# Editing an antibody against ribonuclease P protein component 2

The target is ribonuclease P protein component 2 from Methanococcus maripaludis, part of the enzyme that trims precursor tRNAs. The site spans several strands and their neighbouring helices and loops.

Target sequence: MLKTLPPTLREKKRYVALEIIYEMELSQKDVISVVRNALLNYSGVLGCSRTNPWLIDYGHPYGILRISREEVDTLRSSLSLMGEHKKKPINIRIIGISNSVKHIREKFLHVPHEPYYKVIQKLKRKGPKK

Starting antibody Fv: VH: EVQLVQSGAEVKKPGSSVKVSCKASGGSINDYWVSWVRQAPGQGLEWMGVIFPDIDYTNYAQKFQGRVTITADESTSTAYMELSSLRSEDTAVYYCARNGPGSGFASFVYWGQGTLVTVSS VL: NFMLTQPHSVSESPGKTVTISCTRSSGSIGSDSVQWYQQRPGSAPTTVIYENDSRLSGVPDRFSGSIDSSSNSASLTISGLKTEDEADYYCQSGDFLRMYAVFGGGTKLTVL

In silico complex, binder last:
């Protein structure tokens, strides 16, 4: 729930386009949990609180995460150090950062970005040309 | 607890416009997605469009593109839906709905009570 | 756009269990969350299940939601049916990339 805040506090936000690389479809709850755990492991409870991650939209494998403007590098470090979820490899890529959800969707999500596992699956179906 | 309170029923003539309000009490709408959904008599639910008020970002169902405008007033925690060029088939109950914390734009958790709009020829 | 297909009606006796299906026509059921709404005659919809399997506060635990990737469908299961459960039930999902929401056609549950 959003508390009633002055407009200037809302301007201290960044929106982050995410791509989830995992062997199966993750739910929104799973993604929030993975992101929060990565932040907790890297920066502790206070760092996670300062980052204030809020997944504002999600459709596997893409999501839009809102964070505190000052904590972009914290998020990058946290996600880069994370390597598994439920004992399986996972990677969460940052594919774009903006103060505008419109910019996120039009520039970073609207451009066709095939996740590498789909590219690999497509190549396997067509067979090797070499 | 968040409640969404909508404006009262309206009777409109064909060709006119209607603007329905949706005020959130017990919370702000600025960090949430607010959708508008309608239901014609005896019919199912039909999504019309959505706004993310914090950045005034909107998207509309293709069927309503060009006739619907969704806006929000941050200071009063109120969303608005305006439908123009009304026809008899626009007679319906119009609902606003807000998503939950940390959920996708279409994960509606709170619903307004509905606003009956009657378009009489 | 994709469609969500529900049975038009289901009926079952008090105390029994009913399952209402919701099948997605294209794209994966697992890519976007599925919600379930209850609507009694003359009333606004209320959320029973959101994000596939999460109950809204105040919803009895006899309501449960699930998804099945192999049949590309979601299900609402109501155990221990009560006469007060008689209502229309809608499934709903979205399309994140194209940014729109889709409702199923609705299922009328009758408790006999």
């Amino acid at each position: 729930m959003l508390k009633t805040l002055p407009p200037t506090l809302r301007e201290k936000k960044r929106y982050v386009a995410l791509e989830i690389i995992y062997e199966m479809e993750l739910s929104q709850k799973d993604v929030i949990s993975v992101v929060r755990n990565a932040l907790l492991n890297y920066s502790g409870v206070l760092g996670c609180s300062r980052t204030n991650p809020w997944l504002i939209d999600y459709g596997h494998p893409y999501g839009i995460l809102r964070i505190s403007r000052e904590e972009v590098d914290t998020l990058r470090s946290s996600l880069s150090l994370m390597g598994e979820h439920k004992k399986k490899p996972i990677n969460i890529r940052i594919i774009g950062i903006s103060n505008s959800v419109k910019h996120i969707r039009e520039k970073f999500l609207h451009v066709p970005h095939e996740p590498y596992y789909k590219v690999i699956q497509k190549l396997k179906r067509k067979g090797p040309k070499k | 607890e968040v409640q969404l309170v909508q404006s009262g029923a309206e009777v409109k003539k064909p060709g006119s416009s209607v603007k329905v309000s949706c005020k959130a009490s017990g919370g702000s709408i600025n960090d949430y997605w607010v959708s508008w959904v309608r239901q014609a008599p005896g019919q199912g639910l039909e999504w019309m469009g959505v706004i993310f008020p914090d950045i005034d970002y909107t998207n509309y169902a293709q069927k309503f593109q060009g006739r619907v405008t969704i806006t929000a007033d941050e200071s009063t925690s109120t969303a608005y839906m305006e439908l123009s060029s009304l026809r008899s088939e626009d007679t319906a109950v119009y609902y606003c709905a807000r998503n939950g914390p940390g959920s996708g734009f279409a994960s509606f958790v709170y619903w307004g009570q509905g606003t009956l709009v009657t378009v009489s020829s | 756009n994709f469609m969500l297909t529900q049975p038009h009606s289901v009926s079952e006796s008090p105390g029994k269990t009913v399952t209402i299906s919701c099948t997605r026509s294209s794209g994966s059921i697992g890519s976007d969350s599925v919600q379930w709404y209850q609507q009694r005659p003359g009333s606004a919809p209320t959320t029973v299940i959101y994000e596939n399997d999460s109950r809204l506060s105040g919803v009895p635990d006899r309501f449960s939601g699930s998804i099945d990737s192999s049949s590309n469908s979601a299900s609402l299961t109501i155990s221990g049916l009560k006469t007060e459960d008689e209502a229309d039930y809608y499934c709903q999902s979205g399309d994140f990339l194209r940014m729109y929401a889709v409702f199923g056609g609705g299922t009328k549950l009758t408790v006999l």

Binder residues are marked HC (heavy chain) or LC (light chain) and numbered sequentially along each chain, not by an antibody scheme. The target's strands present Y15, W54, I56 and the acidic D57, with basic K13, R66 and R105 also in the site. All structures and binding outcomes here are computed, not measured.

## 1. LC E51K

Variant LC E51K is predicted to be a weaker binder than the starting design, our initial running best. The glutamate lies at the edge of contact with target Q28 and K29. A lysine might repel K29, but the candidate has no reliable pose in which to check this.

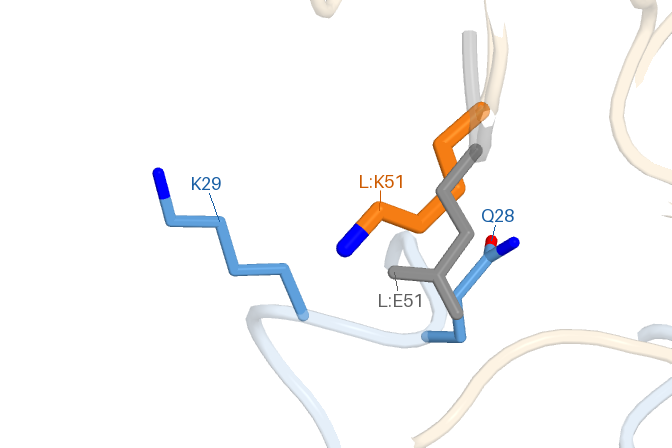
LC E51K near target Q28 and K29, with the old side chain gray, the new one orange and target residues blue. Only one of the repeated predictions is pictured each time, with dashes for its possible hydrogen bonds; the text goes by what most predictions agree on, which may be fewer bonds.

## 2. LC G30R

LC G30R vs. the running best: about equivalent in predicted binding. The glycine only grazes target E25 and H60, whereas arginine forms a salt bridge with E25. However, the pose shifts and HC D31 loses its bridge to target K13, so gains and losses may cancel. The edit is not kept.

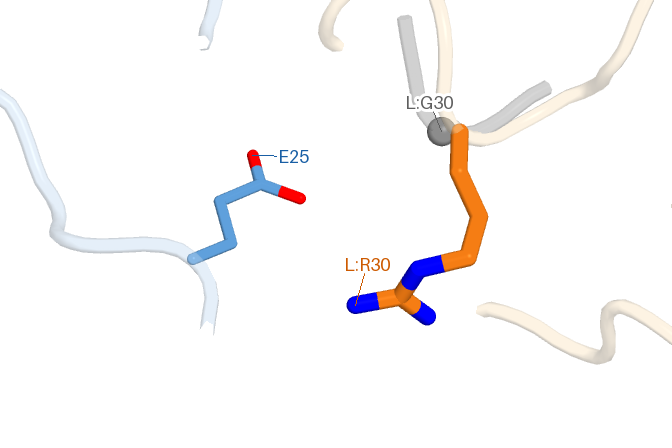
LC G30R and target E25, with the old binder laid onto the new pose.

## 3. HC D31E + HC P101V + LC S31F

Note that these edits are expected to weaken the complex greatly. Originally, HC D31 pairs with target K13 and R66, HC P101 rests against target W54, and LC S31 shares a backbone hydrogen bond with target H60. The candidate cannot be placed with confidence, and no single edit can be blamed.

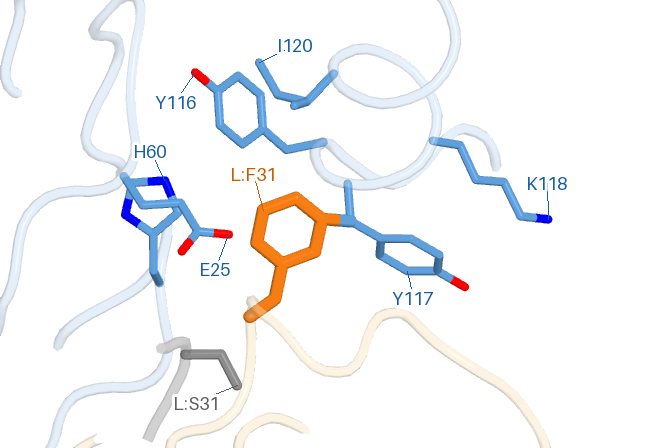
LC S31F with target E25, H60, Y116, Y117, K118 and I120.

## 4. HC Y57D + HC P101D + LC M99L

This combination has essentially no effect on predicted binding and is set aside. HC D57 gives up the tyrosine's contacts with target R105 but hydrogen-bonds to the backbone of target K102. HC D101 loses the proline's packing against target W54, while LC L99 still meets target R105. In the shifted pose, a new salt bridge from HC D54 to target R66 may help compensate.

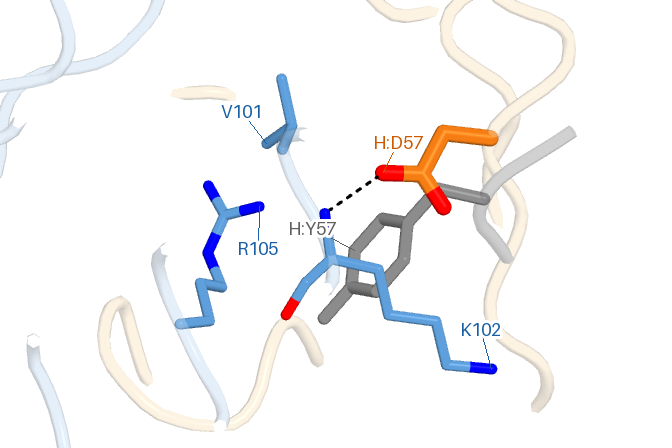
HC Y57D with target V101, K102 and R105.

## 5. HC F52R + HC P101Y + LC M99L

The computed call on this candidate: far worse. HC F52 normally lies against target Y15 and I56, a largely nonpolar patch that may suit arginine poorly. That remains a guess, since the residues facing target W54 and R105 also change and no dependable pose emerges.

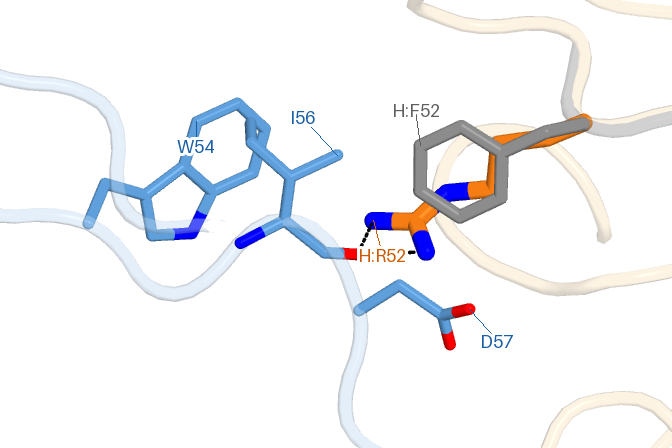
HC F52R with target W54, I56 and D57, the old binder overlaid on the new pose.

## 6. HC S28F + HC F52V + HC Y57I

This variant is modelled as a severely compromised binder. HC S28 has no steady target contact, but HC F52 covers target Y15 and I56, and HC Y57 lies along target K102 and R105. Replacing both rings with smaller branched groups plausibly costs packing, though the new pose is too uncertain to tell.

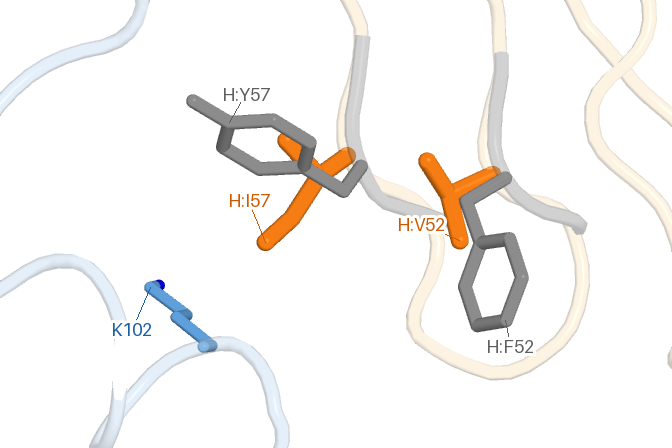
HC Y57I and HC F52V with target K102, the old binder overlaid on the new pose.

## 7. HC F105L

HC F105L vs. the running best: predicted to be stronger, so it becomes the running best. Leucine keeps the backbone hydrogen bond to target D57 but drops the ring's packing against it. Elsewhere, HC W33 and HC F52 gain contact with target V101, and HC I55 with target K102. Removing a bulky ring beside the aspartate may let the heavy chain settle against that helix.

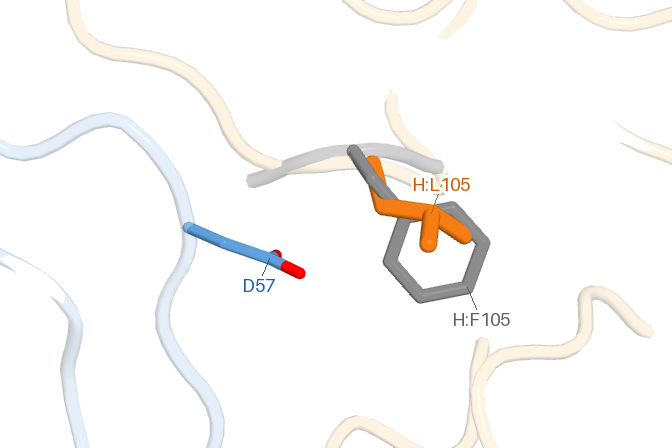
HC F105L beside target D57.

## 8. HC S103I

HC S103I is expected to weaken the complex sharply. In the running best, this serine lightly touches target Q28, L55 and I56; isoleucine brushes only Q28. The pose moves, and HC W33 and HC F52 lose target V101. A larger, wholly nonpolar side chain may fit poorly here.

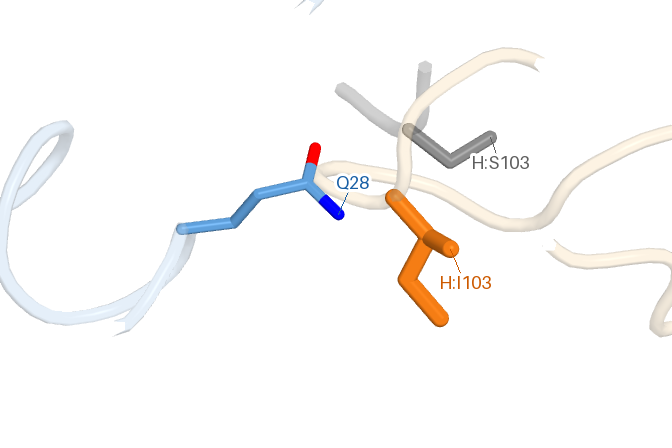
HC S103I beside target Q28.

## 9. HC F52R + HC L105K + LC D32N

Together these edits weaken predicted binding. HC K105 gains a salt bridge with target D57, and LC N32 stays as peripheral as the aspartate was. HC R52, however, loses the ring's contacts with target Y15, I56 and V101 and brings positive charge close to target R66. HC D31 also loses its salt bridges. These costs may outweigh the new pairing, although the edits are not tested separately.

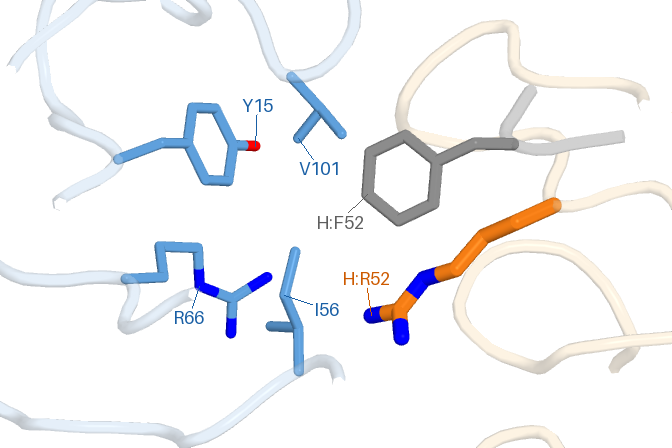
HC F52R with target Y15, I56, R66 and V101.

## 10. LC G30R

The computed call on LC G30R, now added to the design carrying HC L105: far worse. Like the glycine, arginine merely skims target E25, without the salt bridge of candidate 2. HC W33 loses its hydrogen bond to the target I56 backbone, and HC D54 its bridge to target K13. An edit's effect can evidently depend on the design that receives it.

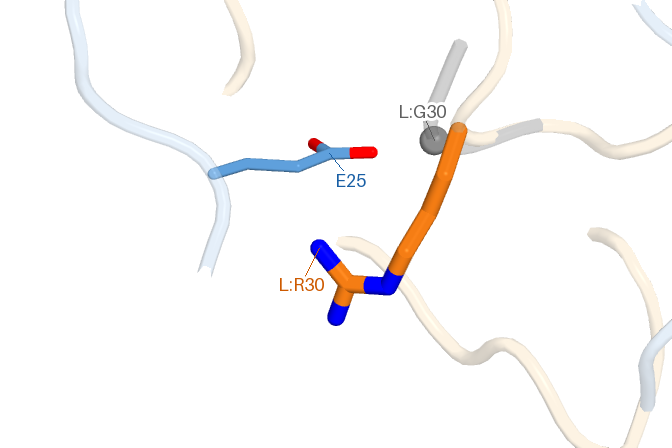
LC G30R and target E25, with the old binder superimposed on the new pose.

## 11. HC S103T

Variant HC S103T is predicted to be an improved binder and is carried forward. The serine's glancing contact with target Q28 becomes a backbone hydrogen bond. Threonine branches like isoleucine but is smaller and keeps a hydroxyl, so it may steady the loop without crowding the interface.

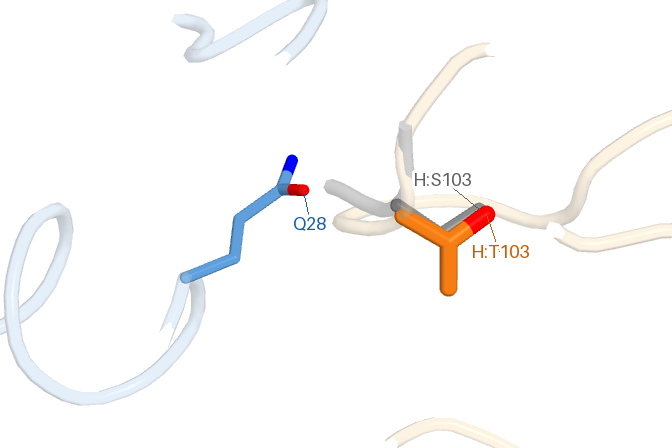
HC S103T beside target Q28.

## 12. HC G102M + HC L105K + LC M99D

This candidate vs. the running best: stronger in the prediction, and all three edits are kept. HC M102 trades the glycine's backbone hydrogen bond to target Q28 for packing against target W54. Where leucine offered a backbone bond to target D57, HC K105 forms a salt bridge with it and bonds backbone to backbone with target I56. LC D99 keeps the methionine's contact with target R105 and adds a salt bridge.

Each new charge also lies near a like charge on the target, but the pair may work by complementing target D57 and R105 together. No one edit can take the credit.

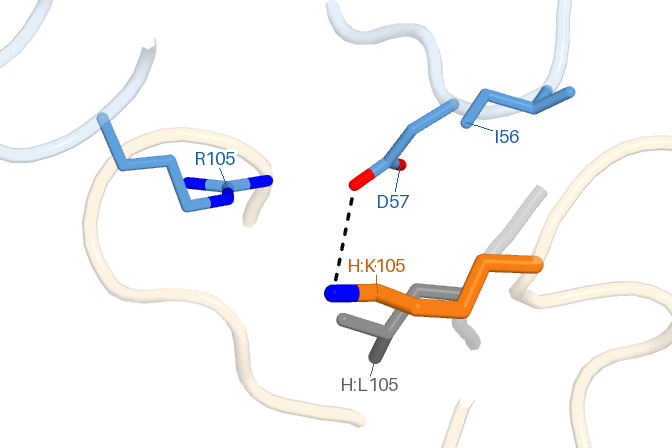
HC L105K with target I56, D57 and R105.

## 13. HC K105M + LC D32Y + LC F96L

Note that these edits are expected to leave the complex about as stable as before, so the running best stands. HC M105 loses the salt bridge to target D57, while the previously peripheral LC position 32 now hydrogen-bonds to D57 and lies against it and target Y58. LC L96 retains much of the phenylalanine's footprint but no longer reaches target L109. The tyrosine may offset these losses.

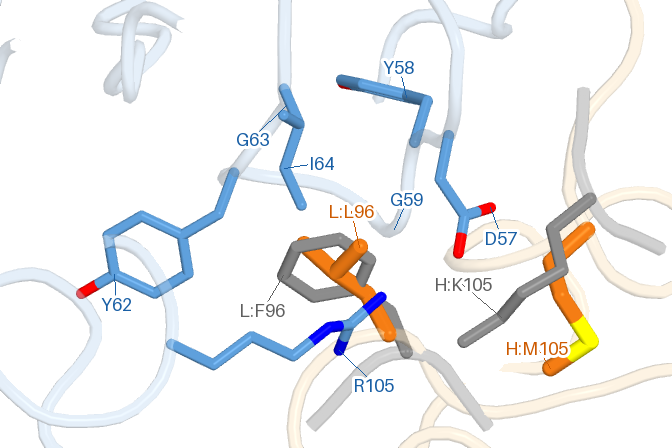
LC F96L and HC K105M with target D57, Y58, G59, Y62, G63, I64 and R105.

## 14. HC P101G

HC P101G greatly weakens predicted binding and leaves no trustworthy pose. The proline by now hardly reaches target W54, so direct contacts do not explain the drop. Glycine may make the loop too flexible. Proline need not be the only option, since aspartate is tolerated alongside other edits in candidate 4.

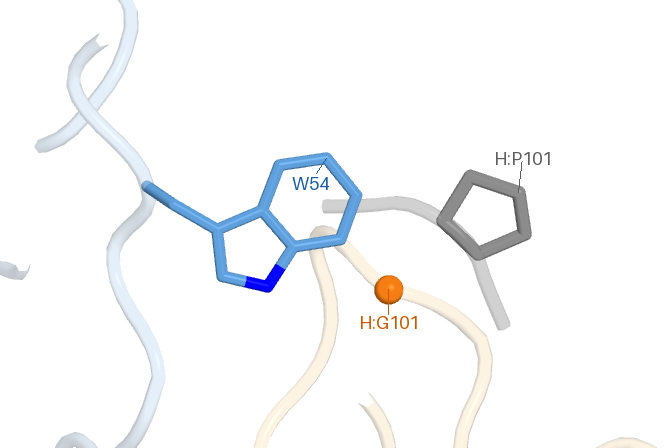
HC P101G and target W54, with the old binder laid onto the new pose.

## The overall best

Candidate 12 is the best design, predicted to bind far better than the start. Relative to the start, it carries HC G102M + HC S103T + HC F105K + LC M99D, and its interface is modelled with confidence.

Final sequence: VH: EVQLVQSGAEVKKPGSSVKVSCKASGGSINDYWVSWVRQAPGQGLEWMGVIFPDIDYTNYAQKFQGRVTITADESTSTAYMELSSLRSEDTAVYYCARNGPMTGKASFVYWGQGTLVTVSS VL: NFMLTQPHSVSESPGKTVTISCTRSSGSIGSDSVQWYQQRPGSAPTTVIYENDSRLSGVPDRFSGSIDSSSNSASLTISGLKTEDEADYYCQSGDFLRDYAVFGGGTKLTVL

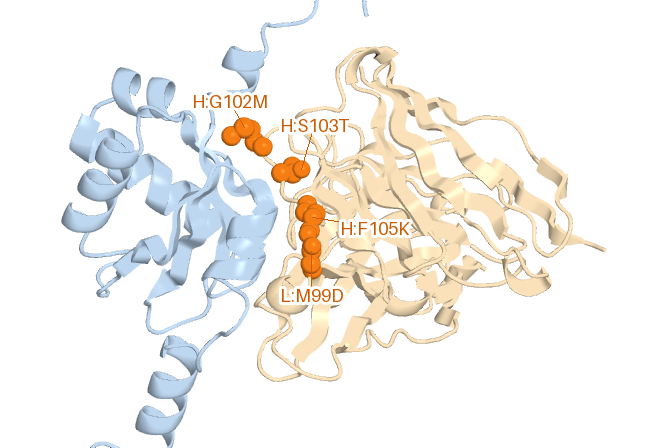
The whole final complex, with the target pale blue, the binder pale orange and side chains that differ from the start as orange spheres.

## What this target wants from a binder

The predictions favor nonpolar packing across the strands and adjoining helix: HC F52 and HC I55 on target Y15, HC Y32 and HC M102 on target W54, and a large hydrophobic residue at LC 96 against target Y58, Y62 and I64. At HC 103, they favor a small polar side chain, with threonine the best tried.

They also favor matched charges. HC D31 and HC D54 face the basic patch of target K13 and R66, and LC D53 pairs with target K29. HC K105 and LC D99 complement target D57 and R105, though their benefit appears only jointly with HC M102.

The predictions argue against glycine at HC 101, isoleucine at HC 103 and lysine at LC 51, while arginine at LC 30 is neutral at best. Every candidate that replaces HC F52 also fares worse, always with other edits present, so keeping that ring is the cautious choice.